Biochemist: Which surface does this binder cover? The target is a putative TetR family transcriptional regulator from Bifidobacterium tsurumiense, and the binder is a 64-residue minibinder.
Target sequence: MTDHTDLRVIKTLDAIHSTLETMICEMDYQSISVTELCEHARINKKTFYRYYTSLDELQAEFRSEMASAYIELTKEFRFPRDIPKVSKVFFEFLESKPVYSHITCAPSYGLEQKRLADIVPDDHWKDSPALANLPASEQSLVIAYVRSMGAAIYRQWVTDGRKVPIERAIDITAILQSQGLSAMLS
Starting binder sequence: MKKLTKKEKEELLIDIKLAFRNIKRKLRRAISKTGDPDFRKAIEKIIIDMDILLIVVKRKLEKQ

This is the structural model for those sequences.
């Protein structure tokens, strides 16, 4: 395969992705259409359909890549020991690109955000002594608590206009998660 | 083994990225044809592992 053909494919895919990210920041993720995307990207629909069968395929690809980036940043952390580090990375990751914050805070992405959370592995809890004495059904509740509370605090912090300094919002998240777990697992 | 130039590293990374994209697209289309949620979850995990591997490959090429 020639390098110039591959480079054109990559440039086109990058343009589609960049356009999607911009549109997510400007409008409801569920309202984006192929027609609007192509207009913003200045490509015709034939070009879009060369690479994707549907907008859903593109959006699933984007969610997967976002999840992968987060997992890569956090894969070596283990709970409960590393909760403060993960809380910090969580806020900083979502703040690293406007599109990440918009997806996390959009009401229309609730089900999509659940899908993303469902495919994120539980590796942070792998071999955790904190869960060792809990039955699987109780472990499930503890894991759900830690995942859900971080997102809830972040969404509220953004909704409030980010008035609390980010370092303090991170500290609040980490303290509440750690103290709640300590009281439950001791 | 000879050391790759910057251009050769970039070309290799593009080749790998496009190959992974093609495989991921086939996997996503396979899960769209089935209603089995366990199969879907397993395939999504594989896709994420491929994305993470690409990040690792990029870092290794940049270190060389």
């Amino acid at each position: 395969m020639t390098d110039h053909t591959d480079l054109r494919v990559i440039k086109t895919l990058d343009a589609i992705h960049s356009t999607l990210e911009t549109m997510i920041c400007e409008m409801d993720y569920q309202s984006i259409s192929v027609t609007e995307l192509c207009e913003h990207a200045r490509i015709n629909k034939k070009t879009f359909y060369r690479y994707y069968t549907s907008l859903d395929e593109l959006q699933a690809e984007f969610r997967s890549e976002m999840a992968s980036a987060y997992i890569e940043l956090t894969k070596e952390f283990r709970f409960p020991r590393d909760i403060p580090k993960v809380s910090k990375v969580f806020f900083e990751f979502l703040e690293s690109k406007p599109v990440y914050s918009h997806i996390t805070c959009a009401p229309s992405y609730g089900l999509e955000q659940k899908r993303l959370a469902d495919i994120v592995p539980d590796d942070h809890w792998k071999d955790s002594p904190a869960l060792a004495n809990l039955p699987a059904s109780e472990q499930s509740l503890v894991i759900a608590y830690v995942r859900s509370m971080g997102a809830a605090i972040y969404r509220q912090w953004v909704t409030d206009g980010r008035k609390v300094p980010i370092e303090r919002a991170i500290d609040i998240t980490a303290i509440l998660q750690s103290q709640g777990l300590s009281a439950m697992l001791s | 083994m000879k050391k790759l130039t910057k251009k050769e590293k970039e070309e290799l990374l593009i080749d790998i990225k496009l190959a992974f994209r093609n495989i991921k697209r086939k996997l996503r289309r396979a899960i769209s044809k089935t209603g089995d949620p366990d199969f879907r979850k397993a395939i999504e995990k594989i896709i994420i592992d491929m994305d993470i591997l690409l990040i690792v490959v990029k870092r290794k090429l940049e270190k060389q």

Structural biologist: It covers a mostly helical surface. Binder helix 1 lies along the target's D6, V9, I10 and L13, then reaches Y51, E57 and E61. Helix 2 runs past the target's S64, S68, I71 and E72, with I119 nearby. So there are greasy patches bordered by acids. The structures and the rankings alike are computed, not measured, and may be mistaken.

Biochemist: The first step makes four replacements in the binder: E11D, K41E, I48M and I55V. How does it fare?

Structural biologist: It scores below the reference, which stays as the starting design. I48 had been nestled against the target's S68, I71 and I119, while E11 lay near D3, and K41 and I55 made only slight contact. The variant's placement is too uncertain to read new contacts, so the loss can't be pinned on any one replacement.

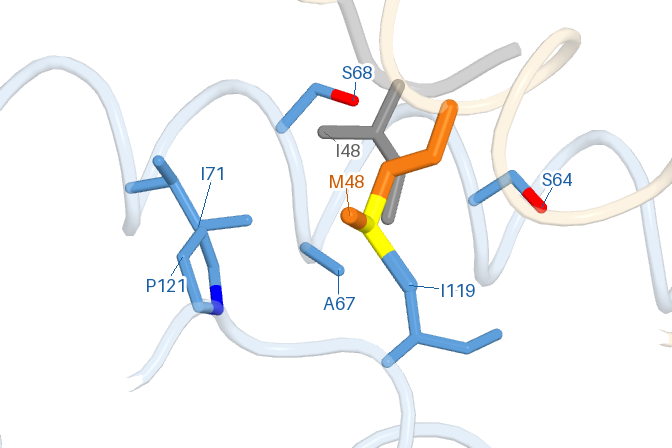
Close-up of I48M, with the old side chain gray, the new one orange and target residues S64, A67, S68, I71, I119 and P121 blue. Each close-up shows one of several predicted models, with close polar atoms joined by dashes; the text follows the consensus of the predictions, so the two can differ.

Biochemist: Next, from the same reference, come I14N, D51R, I52R and R59N. What do they do?

Structural biologist: Together they are expected to hurt, and the reference is unchanged. I14 had touched the target's I10, I52 had covered I71 and E72, D51 had hydrogen-bonded to S64 and S68, and R59 had paired with E72. The model isn't trustworthy enough to show what replaces these contacts. Putting polar or charged groups where isoleucines met greasy residues probably contributes.

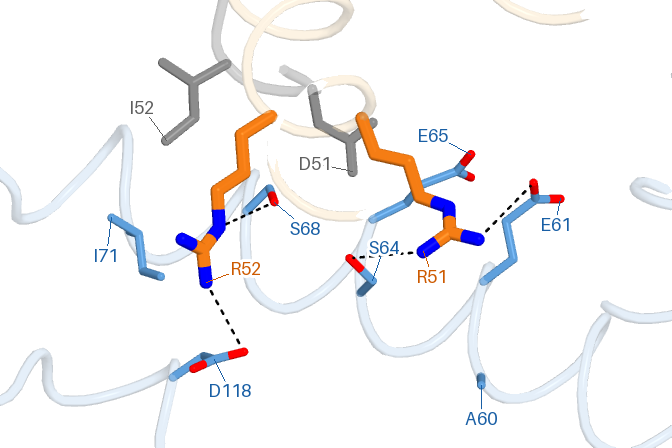
Close-up of D51R and I52R beside target residues A60, E61, S64, E65, S68, I71 and D118.

Biochemist: Now a single replacement on helix 2, E44Q. Does losing that charge matter?

Structural biologist: It is predicted to be advantageous, and Q44 enters the reference. E44 rested on the target's I119; Q44 touches I119 and D118 only lightly. The likely reason is charge: glutamine is neutral, so it avoids repulsion from D118. E11 and I14 also gain contact with T2.

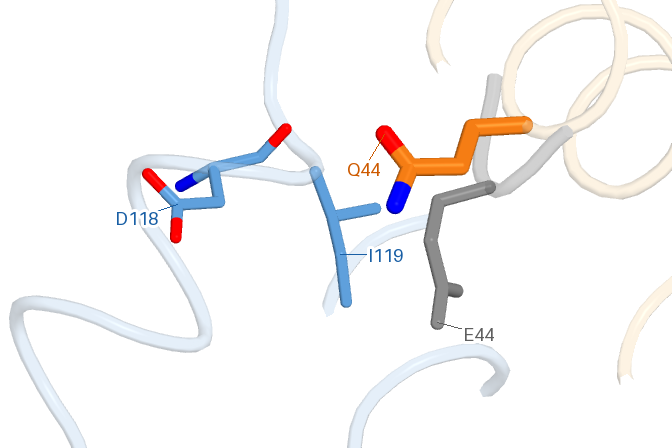
Close-up of E44Q beside target residues D118 and I119.

Biochemist: E11D is then tried alone, near the start of helix 1. Is the shorter acid any different?

Structural biologist: It is predicted to be tolerated, with essentially no change, so the reference keeps E11. Both residues touch the target's T2 and hydrogen-bond to it through their own backbone. That shared contact may be why the side chain's length matters little.

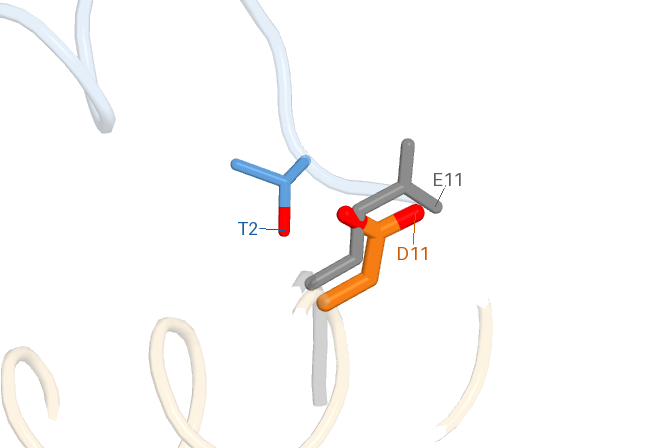
Close-up of E11D beside target residue T2.

Biochemist: The following step combines E11D with K17L, L18I and R28Y, all on helix 1. What happens?

Structural biologist: The set is predicted to be strongly damaging, and the reference stands. K17 had lain against the target's I10, L18 against D6, V9 and I10, and R28 had paired with E61. No reliable new pose emerges. Tyrosine can't supply R28's positive charge, which may matter beside E61, but the replacements aren't separated. E11D alone was neutral.

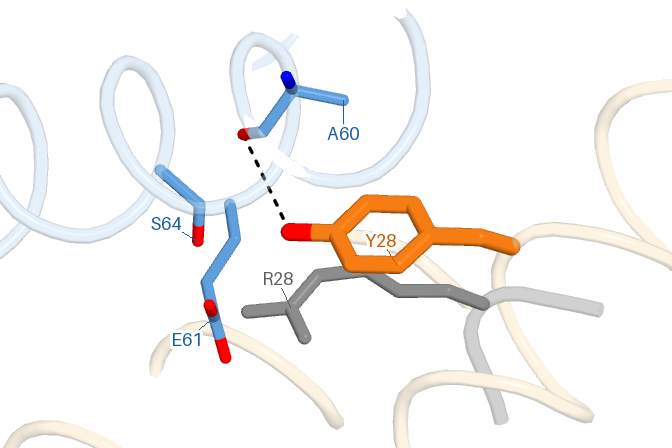
Close-up of R28Y beside target residues A60, E61 and S64.

Biochemist: D51Y comes next, by itself on helix 2. Can an aromatic ring sit there?

Structural biologist: Apparently not: it underperforms the reference by a wide margin in silico and isn't kept. D51 had hydrogen-bonded to the target's S68 and lain against it. Y51 has no dependable pose, but its bulk probably suits a spot filled by a small polar residue poorly.

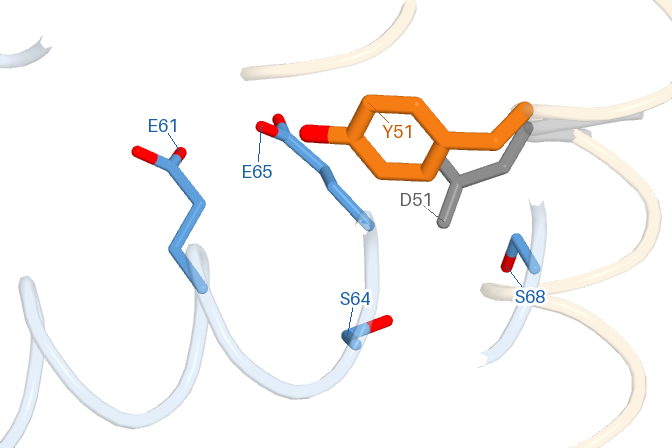
Close-up of D51Y, laid onto the earlier design's pose, beside target residues E61, S64, E65 and S68.

Biochemist: And R21F, in the middle of helix 1? It gives up a charge.

Structural biologist: It outperforms the reference in silico, so F21 is carried forward. R21 touched the target's L13 and hydrogen-bonded to the backbone of Y51. F21 instead contacts L13, Y51, Y52 and E61. An aromatic ring probably suits this greasy, tyrosine-rich pocket better. Elsewhere, K24 pairs with E65 and Q44 hydrogen-bonds to S64.

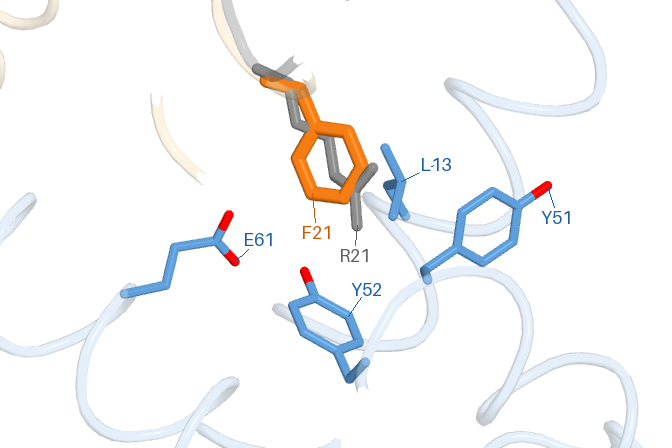
Close-up of R21F beside target residues L13, Y51, Y52 and E61.

Biochemist: With F21 in place, A19K, Q44M, D51N and I55M are made together. How do they rank?

Structural biologist: As a set they score above the reference and join it. N51 hydrogen-bonds to the target's S64 and S68 and, being neutral, no longer sets a negative charge near E65, a plausible part of the gain. M44 keeps I119 but gives up the bond to S64. M55 moves from E72 to S68 and A69, while residue 19 has no steady target contact either way. The individual shares are unknown.

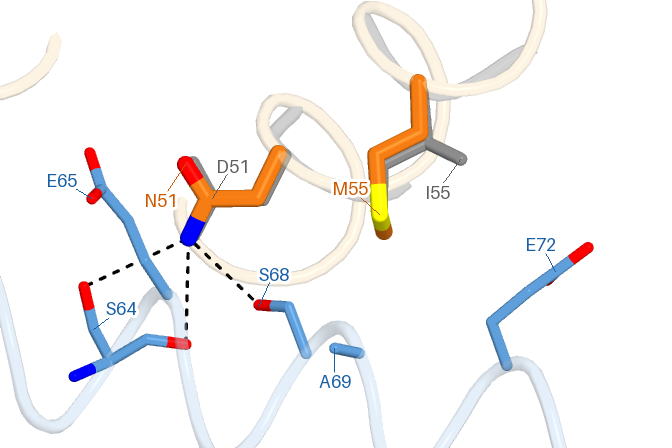
Close-up of D51N and I55M beside target residues S64, E65, S68, A69 and E72.

Biochemist: Another helix 1 set follows: E11N, I14V, F21A and R29L. What does the prediction say?

Structural biologist: It falls far below the reference, which is retained. A21 keeps only a faint touch on the target's L13, losing Y51, Y52 and E61, and L29 loses the salt bridge R29 made with E57. N11 still meets T2, and V14 shifts from D6 to T2 and L7. The lost ring and lost charge are likely contributors, though neither is isolated.

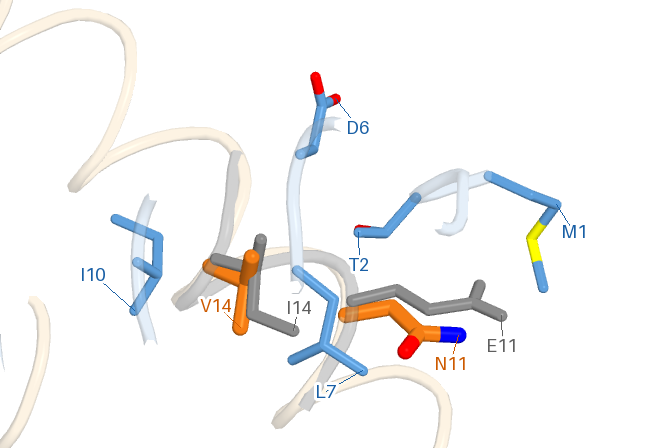
Close-up of I14V and E11N beside target residues M1, T2, D6, L7 and I10.

Biochemist: What about K17M, R25W, I48E and I52H, spread over both helices?

Structural biologist: They are predicted to be severely damaging together, so none is adopted. I48 had covered the target's S68, I71 and I119; I52 had met S68 and E72; R25 had hydrogen-bonded to the backbone of R50; K17 had touched I10. The new arrangement can't be read with confidence. A charged glutamate among greasy neighbours is a likely liability.

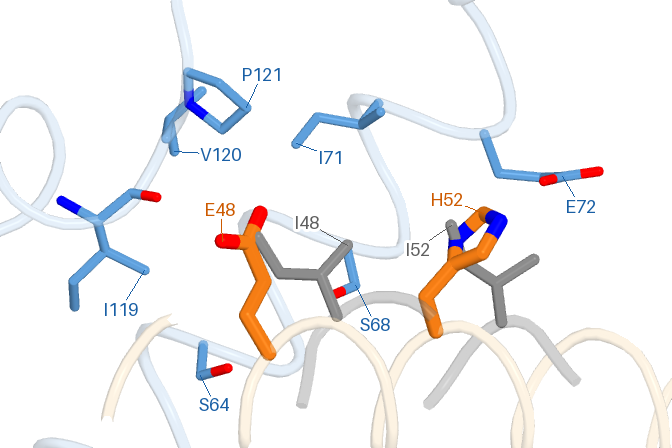
Close-up of I48E and I52H beside target residues S64, S68, I71, E72, I119, V120 and P121.

Biochemist: K17F is then tested alone. Does a ring help against I10?

Structural biologist: It ranks level with the reference, and K17 stays. Both side chains rest on the target's I10. Around F17, I14 gains I10 and K24 gains a salt bridge with E61, but F21 loses its contact with E61 and R25 its bond to the backbone of R50. These mixed changes may roughly cancel.

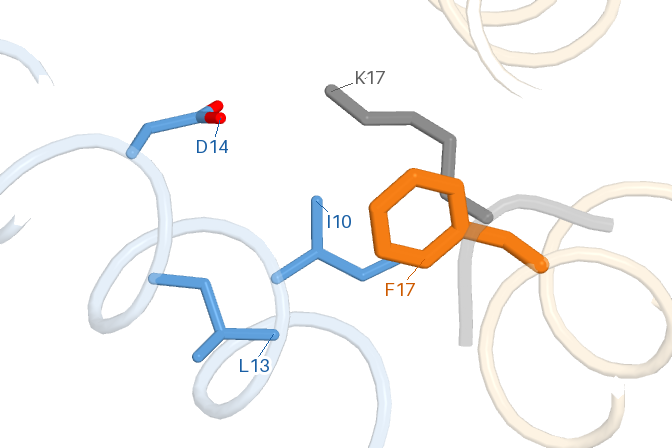
Close-up of K17F beside target residues I10, L13 and D14.

Biochemist: F21L keeps a greasy side chain but removes the ring. Is that enough?

Structural biologist: No, it is expected to hurt, and F21 remains. L21 still touches the target's L13 but loses Y51, Y52 and E61. The smaller, non-aromatic side chain probably covers too little of the pocket.

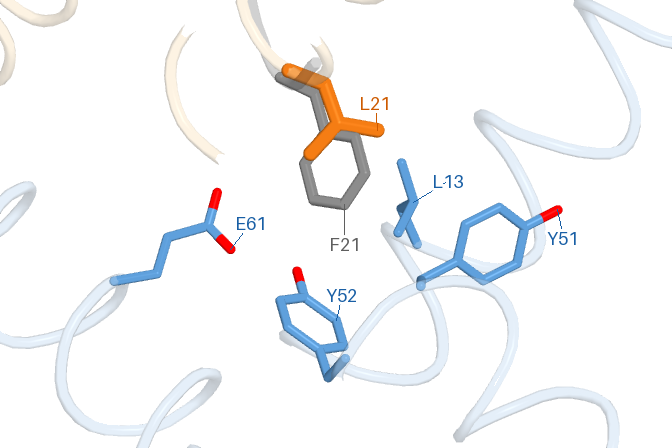
Close-up of F21L beside target residues L13, Y51, Y52 and E61.

Biochemist: Next come E11D, I14M, I48M and V56L. Do the methionines find partners?

Structural biologist: They do, yet the set underperforms the reference in silico and is dropped. M14 reaches the target's L7 and I10, and M48 meets A67, S68 and V120 but leaves I71 and I119. D11 hydrogen-bonds to T2, and residue 56 hardly changes. The contacts don't clearly explain the drop.

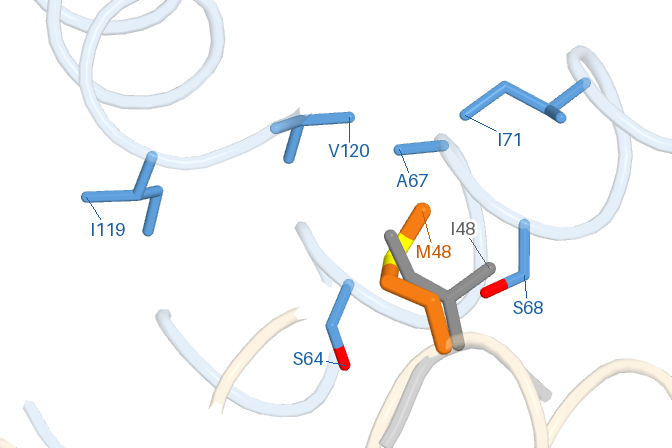
Close-up of I48M beside target residues S64, A67, S68, I71, I119 and V120.

Biochemist: R28K keeps the positive charge. Is lysine an adequate stand-in?

Structural biologist: Not by this prediction: it scores below the reference, so R28 stays. K28 keeps the salt bridge with the target's E61 but loses the broader contact R28 had with it, and F21 loses E61 too. Charge alone seems insufficient here.

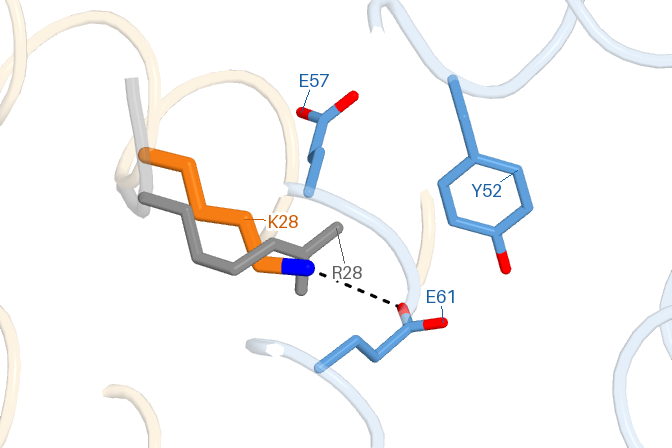
Close-up of R28K beside target residues Y52, E57 and E61.

Biochemist: Then E11D, L18V, N51S and L54Q are combined. What is the result?

Structural biologist: The combination is predicted to be advantageous and becomes the reference. V18 touches the target's D6, V9 and I10, where L18 had met only D6 and V9. D11 hydrogen-bonds to T2, S51 swaps its bonds to S64 and S68 for one to E65, and residue 54 has no steady contact before or after. M44 also gains S64 and V120. No single replacement can claim the gain.

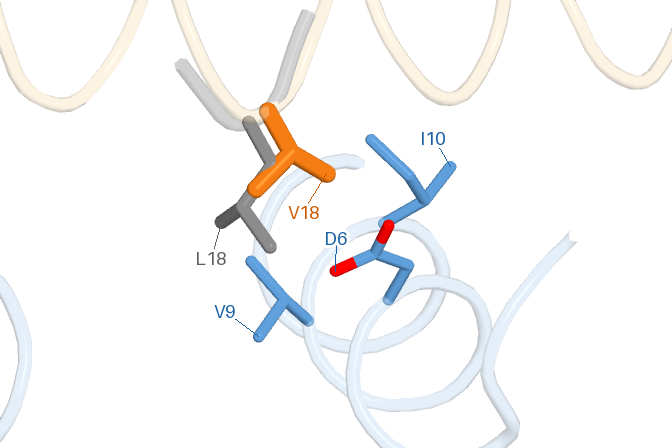
Close-up of L18V beside target residues D6, V9 and I10.

Biochemist: So that is the best design overall. How does it compare with the start?

Structural biologist: It ranks far above the starting design, with a confidently predicted interface.
Final binder sequence: MKKLTKKEKEDLLIDIKVKFFNIKRKLRRAISKTGDPDFRKAIMKIIIDMSILQMVVKRKLEKQ

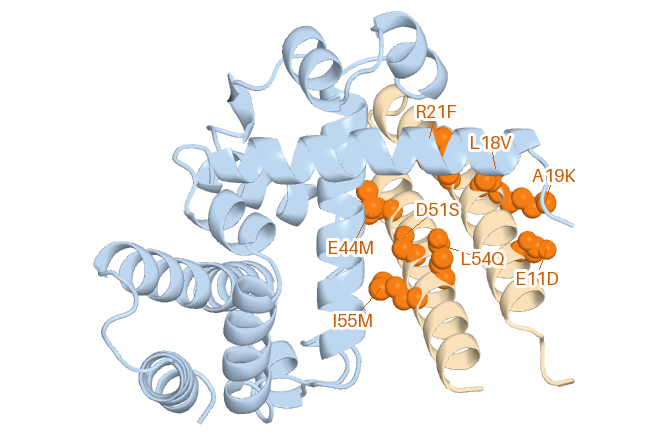
The whole final complex, with the target pale blue, the binder pale orange and the side chains that differ from the start shown as orange spheres.

Biochemist: What, then, does this target want from a binder?

Structural biologist: The predictions favor an aromatic side chain at 21, against L13, Y51 and Y52; arginine was poorer there, as was leucine. They favor arginine at 28 beside E61, since lysine falls short. Position 51 suits small, polar side chains near S64, E65 and S68, and tyrosine should be avoided.

Biochemist: And the less certain lessons?

Structural biologist: At 44, losing the negative charge helps, and methionine appears in a winning set. Greasy side chains at 14, 18, 48 and 52 look sensible against the helical surface, and R25, R29 and R59 suit the Y51 backbone, E57 and E72, but their replacements were tested only in groups. Positions 11 and 17 look forgiving: aspartate and phenylalanine, each tried alone, changed little.